The starting design is an 83-residue minibinder that lays its second and third helices against a mostly helical face of a tetratricopeptide repeat-containing protein from Actinomycetes. All structures and binding changes described here are computed, and none has been checked by experiment.

Target sequence: MTQPYESDLHSDYLRADLFFSMGQPVEAARVLEPLVAAEPGNEAALELLARSYFGSAQLQRAEDALRRLVELAPANGWARRALARTLERQSRGEEAVPHHRMADALGAE

Starting binder sequence: SDIDIDKMTEAERLRLFRELLQKRLRQAQGNEEASADIRLMLRFAEEGIEVVAANEAGKPYTEREEYRLEKFRERLQYLVDQL

Computed backbone of the complex, before any changes:
Amino acid sequence: MTQPYESDLHSDYLRADLFFSMGQPVEAARVLEPLVAAEPGNEAALELLARSYFGSAQLQRAEDALRRLVELAPANGWARRALARTLERQSRGEEAVPHHRMADALGAE
Amino acid sequence: SDIDIDKMTEAERLRLFRELLQKRLRQAQGNEEASADIRLMLRFAEEGIEVVAANEAGKPYTEREEYRLEKFRERLQYLVDQL
Repeated sequence: MTQPYESDLHSDYLRADLFFSMGQPVEAARVLEPLVAAEPGNEAALELLARSYFGSAQLQRAEDALRRLVELAPANGWARRALARTLERQSRGEEAVPHHRMADALGAE
Repeated sequence: SDIDIDKMTEAERLRLFRELLQKRLRQAQGNEEASADIRLMLRFAEEGIEVVAANEAGKPYTEREEYRLEKFRERLQYLVDQL
């Protein structure tokens, strides 16, 4: 049996990418959620989902996606910086400090 | 397929994108979720047509507009590949 999104997963990613690029992060996240569920190791989809949650101020969901992304791609400095910023927006700045330091070490902006 | 979007102008690409989306909207009758997504993409295609028209009248593209046109092209290529 094929995976639920196998024939259209690329189309779903491209649609979400278009929605995000046009300033529609809520719609992008909605499209990406089943894609990421179907392909948990898809780093590009997970990053776009995290960007979409952050851009729509869904901060707990952004944090969850970014923690998954950090586990999947530990050297992703953008993900470390984004996680730190997400924690700060939740008034959890002390928790953000080690993530900022790691992002600095990875050369992230 | 005989369609090579790489040889088309941006205006031609966006008009084709709109046309293919309109066809898909007709095919999505009765599916409200799919219809809503297609209508959103159609609004973006109409905005893109206006951006390209302004460029053809002499306005340079902004960096954001170039980025968005690239995303339109990628989505259009996918739709063309399905013909």

From helix 2, the binder's L40, M41 and F44 gather around target F19, while D37 pairs with target R15 and R30. From helix 3, F72 rests on target L18 and M22, Y67 and R68 meet target S21, K71 pairs with target D17, and R75 and Y78 reach target S11. Each round edits the incumbent, the best binder so far. Residues belong to the binder unless marked as the target's.

## Round 1: D37R+F72Y

D37 forms salt bridges with target R15 and R30, and F72 lies against target L18 and M22. Is D37R+F72Y worth pursuing?

No, it is predicted to bind far worse. No reliable bound arrangement emerges. Placing an arginine beside the target's arginines probably turns attraction into repulsion, though its effect cannot be separated from that of F72Y.

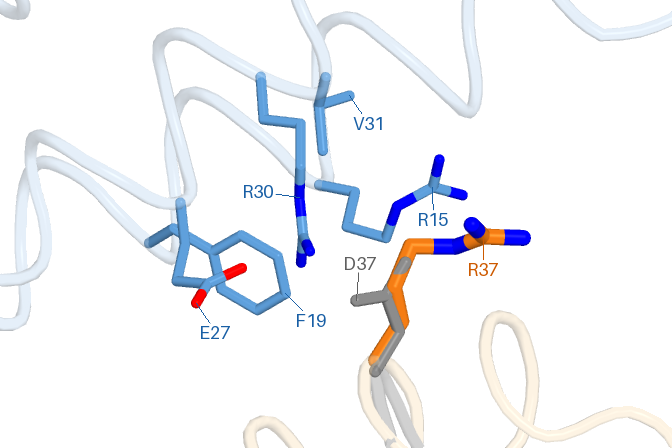
D37R is laid onto the earlier design's pose, with the old side chain gray, the new one orange, and target R15, F19, E27, R30 and V31 blue. Only one of the repeated predictions is pictured each time, with dashes for its possible hydrogen bonds; the text follows the consensus of the predictions, so the two can differ.

## Round 2: F44I+F72W

F44 touches target F19, M22 and Q24, while F72 covers target L18 and M22. Does F44I+F72W improve on the incumbent?

No, it is a large step backward in predicted binding. The variant's placement is uncertain. Both new residues are hydrophobic, so the trouble may be shape: isoleucine branches near the backbone, and tryptophan needs extra room.

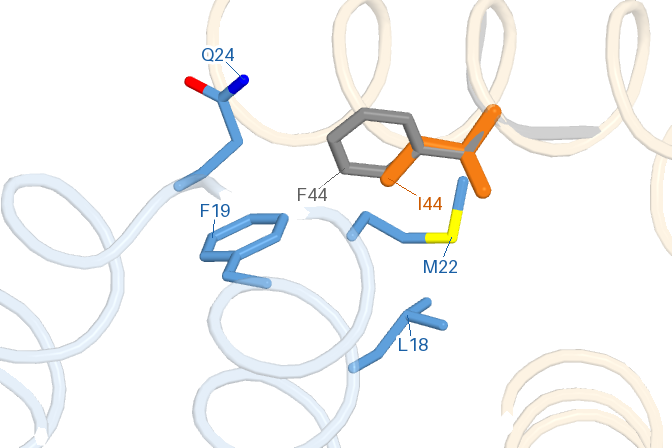
F44I is overlaid on the earlier design's pose, beside target L18, F19, M22 and Q24.

## Round 3: Y67F

Y67, on helix 3, leans against target S21. Is Y67F a gain, a loss or neutral?

It is a large predicted loss. The binder has no dependable pose, although only a hydroxyl has gone. That suggests the polar tip matters, but the original contact does not explain why.

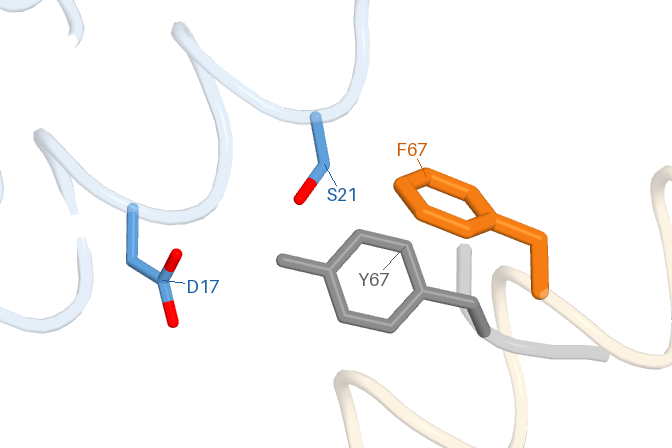
Y67F is shown with target D17 and S21.

## Round 4: F17I+R68L

F17, on helix 1, grazes target L18. R68 hydrogen-bonds to the backbone of target S21 and lies along target M22. Does F17I+R68L merit following up?

No, it is expected to bind worse. Its contacts cannot be assigned with confidence. A leucine side chain cannot supply arginine's hydrogen bond, which is one plausible cost, but F17I may also contribute.

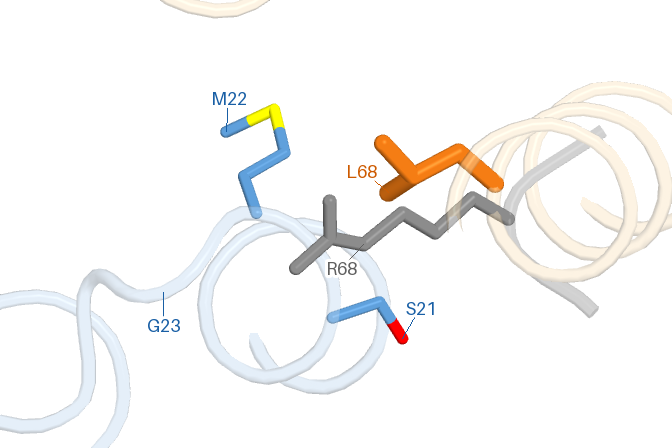
R68L appears beside target S21, M22 and G23.

## Round 5: F44L

The ring of F44, on helix 2, sits against target F19, M22 and Q24. Is F44L an improvement?

Yes, predicted binding improves, and this variant becomes the incumbent. L44 keeps the same partners, and F17 now settles against target L18. A smaller hydrophobic side chain may let the surrounding surfaces fit more closely.

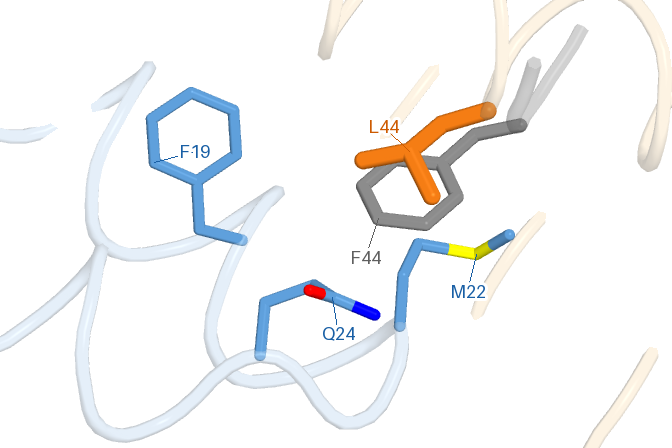
F44L is shown among target F19, M22 and Q24.

## Round 6: M41E+L44F

M41, on helix 2, touches target R15, L18 and F19, and L44 meets target F19, M22 and Q24. Does M41E+L44F count as gain, loss or neutral?

It counts as a large computed gain. The new incumbent carries E41 and has phenylalanine back at 44.

E41 gives up target L18 but stays against target R15 and F19, adding a salt bridge to that arginine. F44 has the same partners as the leucine. Elsewhere, E47 reaches target M22, and R75 rests against target R15 while losing its bond to the backbone of target S11. The new charge pair is the likeliest reason, since leucine was preferred at 44 when changed alone, but M41E is not tested by itself.

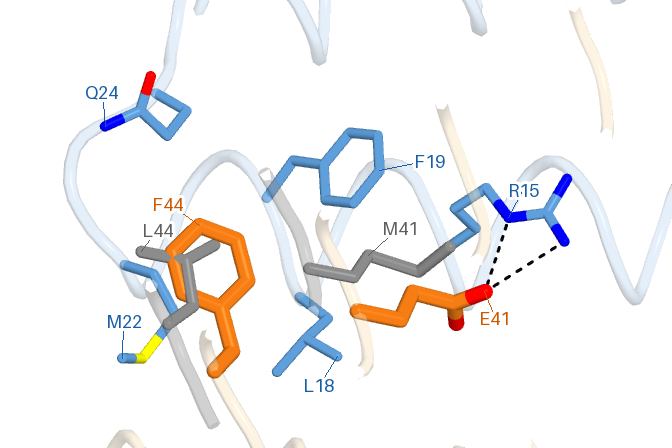
L44F and M41E are shown with target R15, L18, F19, M22 and Q24.

## Round 7: K71R+R75I+Y78N

Along the incumbent's helix 3, K71 pairs with target D17 and R75 hydrogen-bonds to target S11. Y78 bonds to target D8 and covers target H10, S11 and L14. Is K71R+R75I+Y78N worth taking further?

No, modelled binding is far worse. R71 keeps the salt bridge, I75 touches target L14 and L18, and N78 only hydrogen-bonds to target S11. F44 also slips from target F19 and Q24 toward target L18. Losing the broad tyrosine surface may be costly, though any of the edits could contribute.

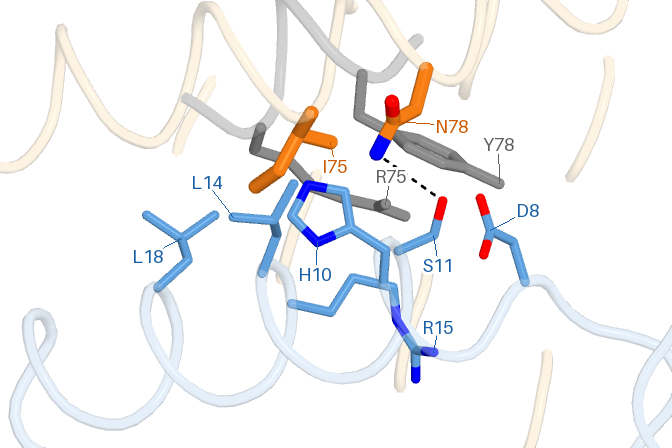
R75I and Y78N appear with target D8, H10, S11, L14, R15 and L18.

## Round 8: E33A

E33, on helix 2, forms a salt bridge with target R30. Does E33A beat the incumbent?

No, the two are on par in predicted binding, and E33 stays. A33 makes no lasting contact with the target. The bridge seems to add little, perhaps because D37 also pairs with target R30.

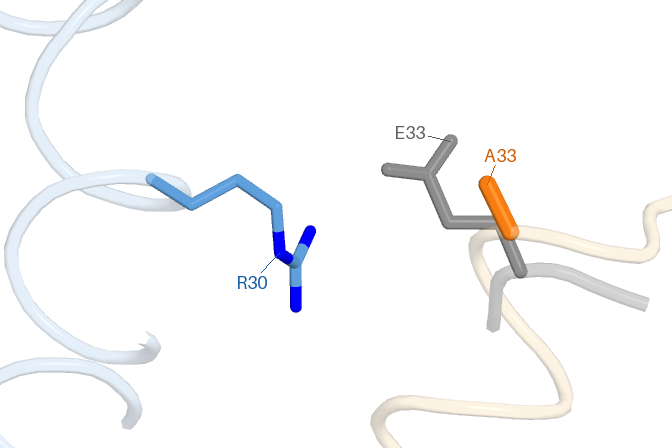
E33A is shown beside target R30.

## Round 9: R26E+E47Q

R26, on helix 1, has no regular partner on the target, while E47, on helix 2, touches target M22. Is R26E+E47Q a gain, a loss or neutral?

The prediction is neutral, so neither edit is kept. E26 remains out of contact, and Q47 still rests on target M22. Neither original charge has a salt bridge to the target, which may explain the indifference.

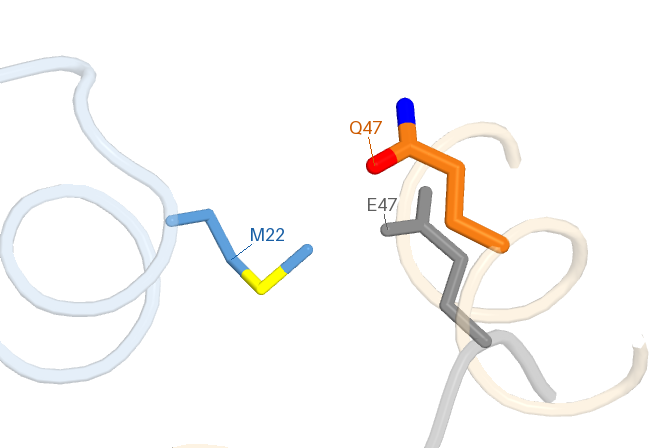
E47Q is shown next to target M22.

## Round 10: R24E+E47Q+I49L

R24, on helix 1, brushes target Y5 and E6. E47 touches target M22, and I49 makes no consistent target contact. Is R24E+E47Q+I49L worth pursuing?

Yes, it is predicted to bind better, and all three edits pass into the incumbent.

E24 lies against target Y5, hydrogen-bonds to it and forms a salt bridge with target R15, which loses its bridge to D37. Q47 only skims target M22, and L49 stays out of contact. The charge reversal at 24 is the most plausible cause, as it brings an acid to the target's arginine, but it is not isolated from the other edits.

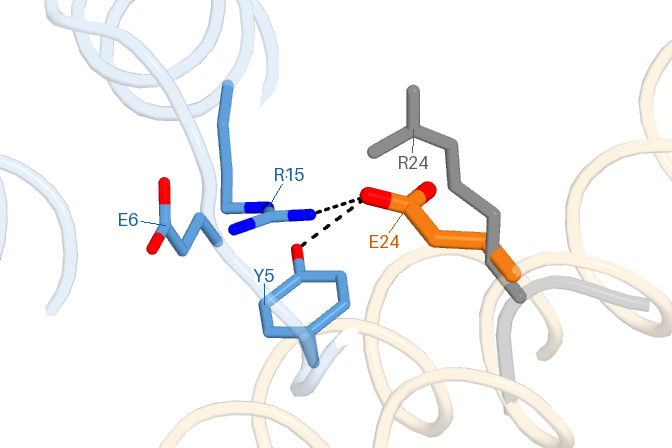
R24E appears with target Y5, E6 and R15.

## Round 11: E33Y+R64L+F72Y

E33 pairs with target R30, R64 on helix 3 has no stable target partner, and F72 covers target L18 and M22. Is E33Y+R64L+F72Y an improvement?

No, predicted binding takes a step backward. Y33 touches target R30 without a salt bridge, L64 grazes target S21, and Y72 loses target M22. F44 shifts off target F19 and Q24. A hydroxyl at 72 may sit poorly on this hydrophobic patch, although the companion edits leave that unsettled.

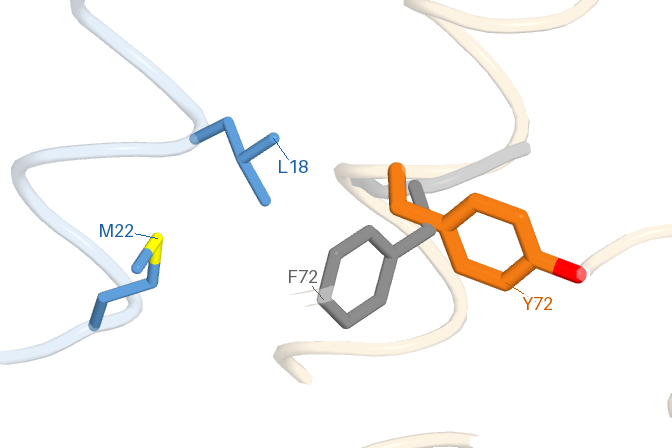
F72Y is shown against target L18 and M22.

## Round 12: E33S

E33 both lies against target R30 and pairs with its charge. Where does E33S fall: gain, loss or neutral?

It is computed to be neutral, and the incumbent stands. S33 makes only glancing contact with target R30. As with alanine, the result suggests that this salt bridge is dispensable.

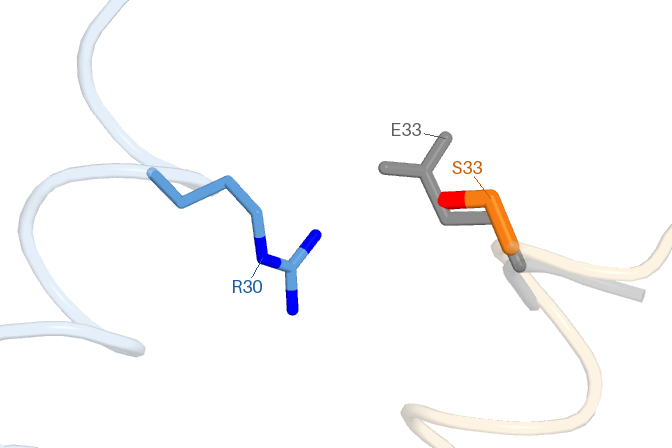
E33S appears beside target R30.

## Round 13: Y78F

Y78 spreads over target D8, H10, S11 and L14, with a hydrogen bond to the aspartate. Is Y78F worth adopting?

Not for binding, which is predicted to be about the same, so Y78 stays. F78 loses the hydrogen bond but covers the same residues. The ring therefore seems to matter more than its hydroxyl.

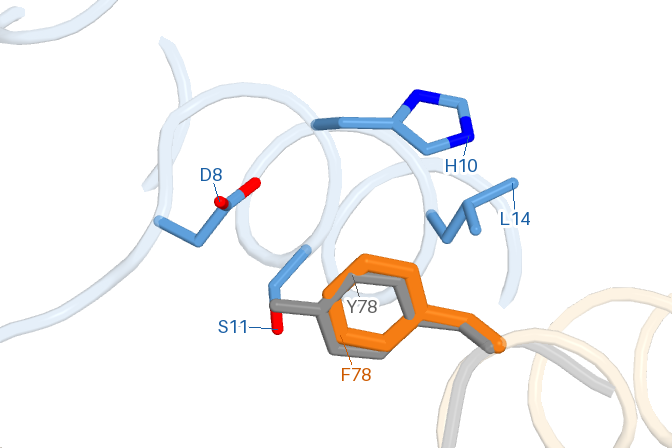
Y78F is shown with target D8, H10, S11 and L14.

## Round 14: Y78R

The same tyrosine bonds to target D8 and rests on target H10, S11 and L14. Does Y78R improve on the incumbent?

No, it is a long step backward in modelled binding. No trustworthy pose is found. Arginine could in principle pair with target D8, but a flexible, charged chain is probably a poor substitute for a flat ring.

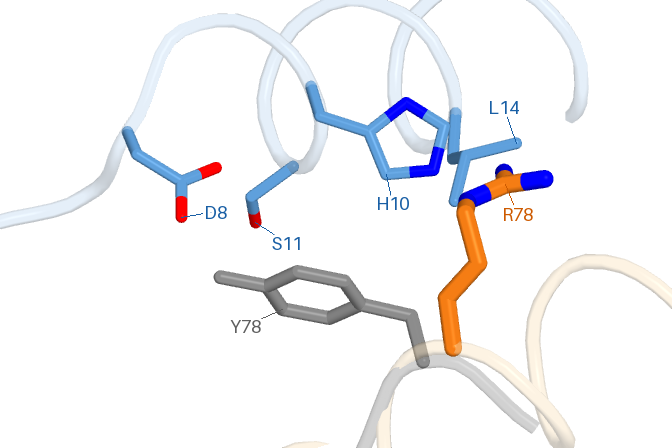
Y78R is laid onto the earlier design's pose, near target D8, H10, S11 and L14.

## Round 15: E41L

E41 sits against target R15 and F19 and forms a salt bridge with the arginine. Is E41L a gain, a loss or neutral?

The prediction is a large loss. L41 touches target R15, L18 and F19, much as methionine did, but cannot pair with a charge. E24 also loses its bridge to target R15, while D37 regains one. Together with round 6, this suggests that an acid at 41 is worth more than extra hydrophobic contact.

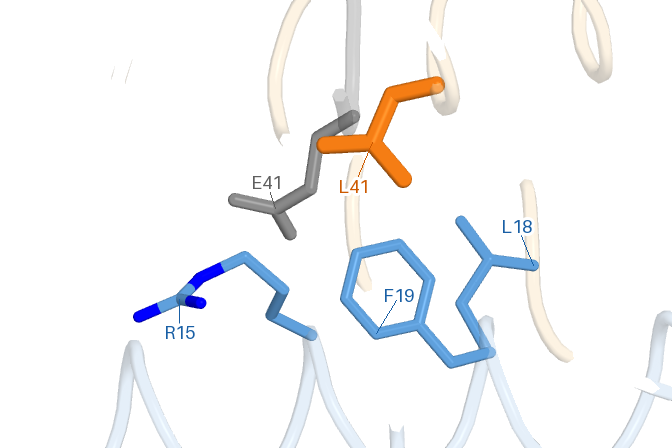
E41L is shown among target R15, L18 and F19.

## Round 16: D37Y+F44H

D37 touches target R15 and F19 and pairs with target R30, close to the like charge of target E27. F44 meets target F19, M22 and Q24. Does D37Y+F44H deserve pursuing?

No, it is expected to bind far worse. The complex is too uncertain to read contacts from. Tyrosine removes a charge and adds bulk, while histidine brings polarity to a largely hydrophobic site, and either could be responsible.

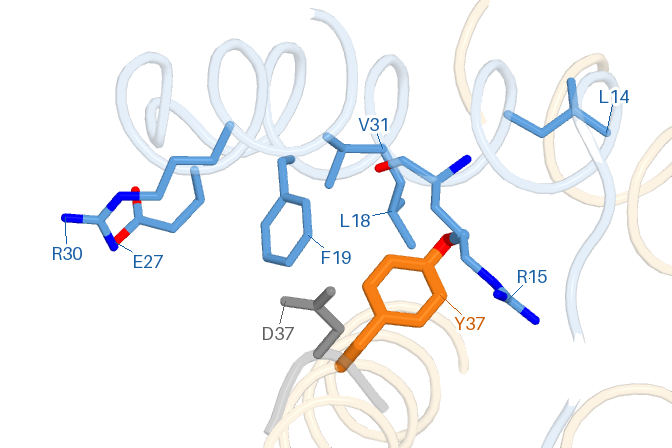
D37Y appears with target L14, R15, L18, F19, E27, R30 and V31.

## Round 17: Y78L

The ring of Y78 spans target D8, H10, S11 and L14. Is Y78L an advance on the incumbent?

No, predicted binding falls a long way. The variant cannot be placed reliably. With phenylalanine tolerated and both leucine and arginine disfavored, the site appears to need an aromatic ring, and hydrophobicity alone seems insufficient.

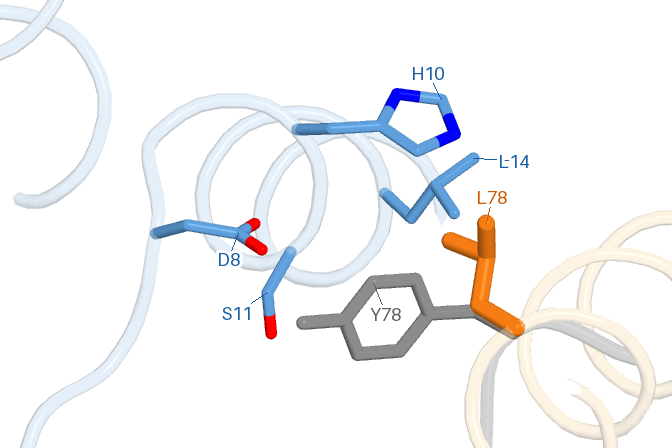
Y78L is overlaid on the earlier design's pose, with target D8, H10, S11 and L14.

## Round 18: A34F+F44T+R68T

A34, on helix 2, touches target Y5, and F44 covers target F19, M22 and Q24. R68 lies along target S21 and M22, bonding to the serine's backbone. Does A34F+F44T+R68T rate as gain, loss or neutral?

It rates as a predicted loss. F34 reaches target Y5 and R15, while E24 loses its hold on that tyrosine. T44 retains only target M22, and T68 preserves the arginine's contacts. Thinner packing at 44 or crowding near target Y5 could account for the result.

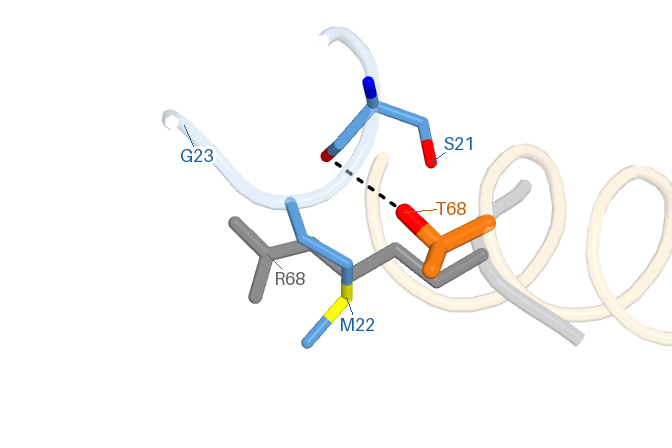
R68T is shown beside target S21, M22 and G23.

## Round 19: F17V+F44I

F17 rests on target L18, and F44 on target F19, M22 and Q24. Is F17V+F44I worth pursuing?

No, computed binding is far worse. No convincing bound arrangement appears. Both edits replace rings with smaller side chains branched near the backbone, which may cover the hydrophobic patch poorly and suit a helix less well. Their separate effects are unknown.

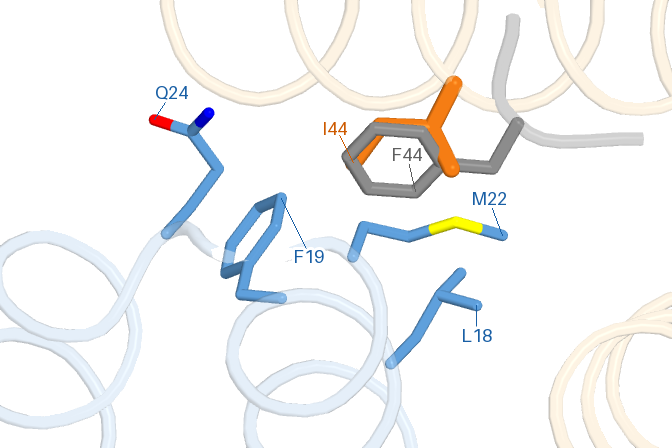
F44I appears with target L18, F19, M22 and Q24.

## The resulting design

The best design overall is the incumbent from round 10, which differs from the start by R24E+M41E+E47Q+I49L. It is predicted to bind far better than the starting design, and its interface is modelled with confidence.

Final binder sequence: SDIDIDKMTEAERLRLFRELLQKELRQAQGNEEASADIRLELRFAEQGLEVVAANEAGKPYTEREEYRLEKFRERLQYLVDQL

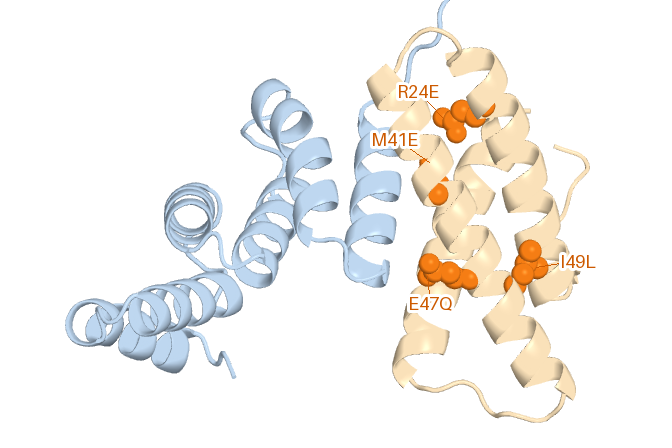
The whole final complex is shown with the target pale blue, the binder pale orange, and the side chains that differ from the start as orange spheres.

## What does this target want from a binder?

The predictions favor acidic side chains around target R15. The evidence is clearest for glutamate at 41, where leucine alone brings a large predicted loss. Glutamate at 24, which also engages target Y5, and aspartate at 37, which pairs with target R30, look favorable too, though both are tested only alongside other edits. The charge at 33 appears optional, since alanine and serine do about as well.

Over target L18, F19 and M22, they favor well-fitted hydrophobic side chains, supplied here by F17, L40, F44 and F72. Position 44 accepts phenylalanine or leucine, with leucine ahead in the one direct comparison, made while 41 is methionine. Variants with isoleucine, threonine or histidine at 44, tyrosine or tryptophan at 72, or isoleucine or valine at 17 all fare worse, although each carries other edits.

Along helix 3, the predictions favor tyrosine at 67 and either tyrosine or phenylalanine at 78. R68, K71 and R75 provide polar links to target S21, D17 and S11, but their individual worth is untested. The changes most clearly to avoid are removing the hydroxyl at 67, the ring at 78 or the acid at 41.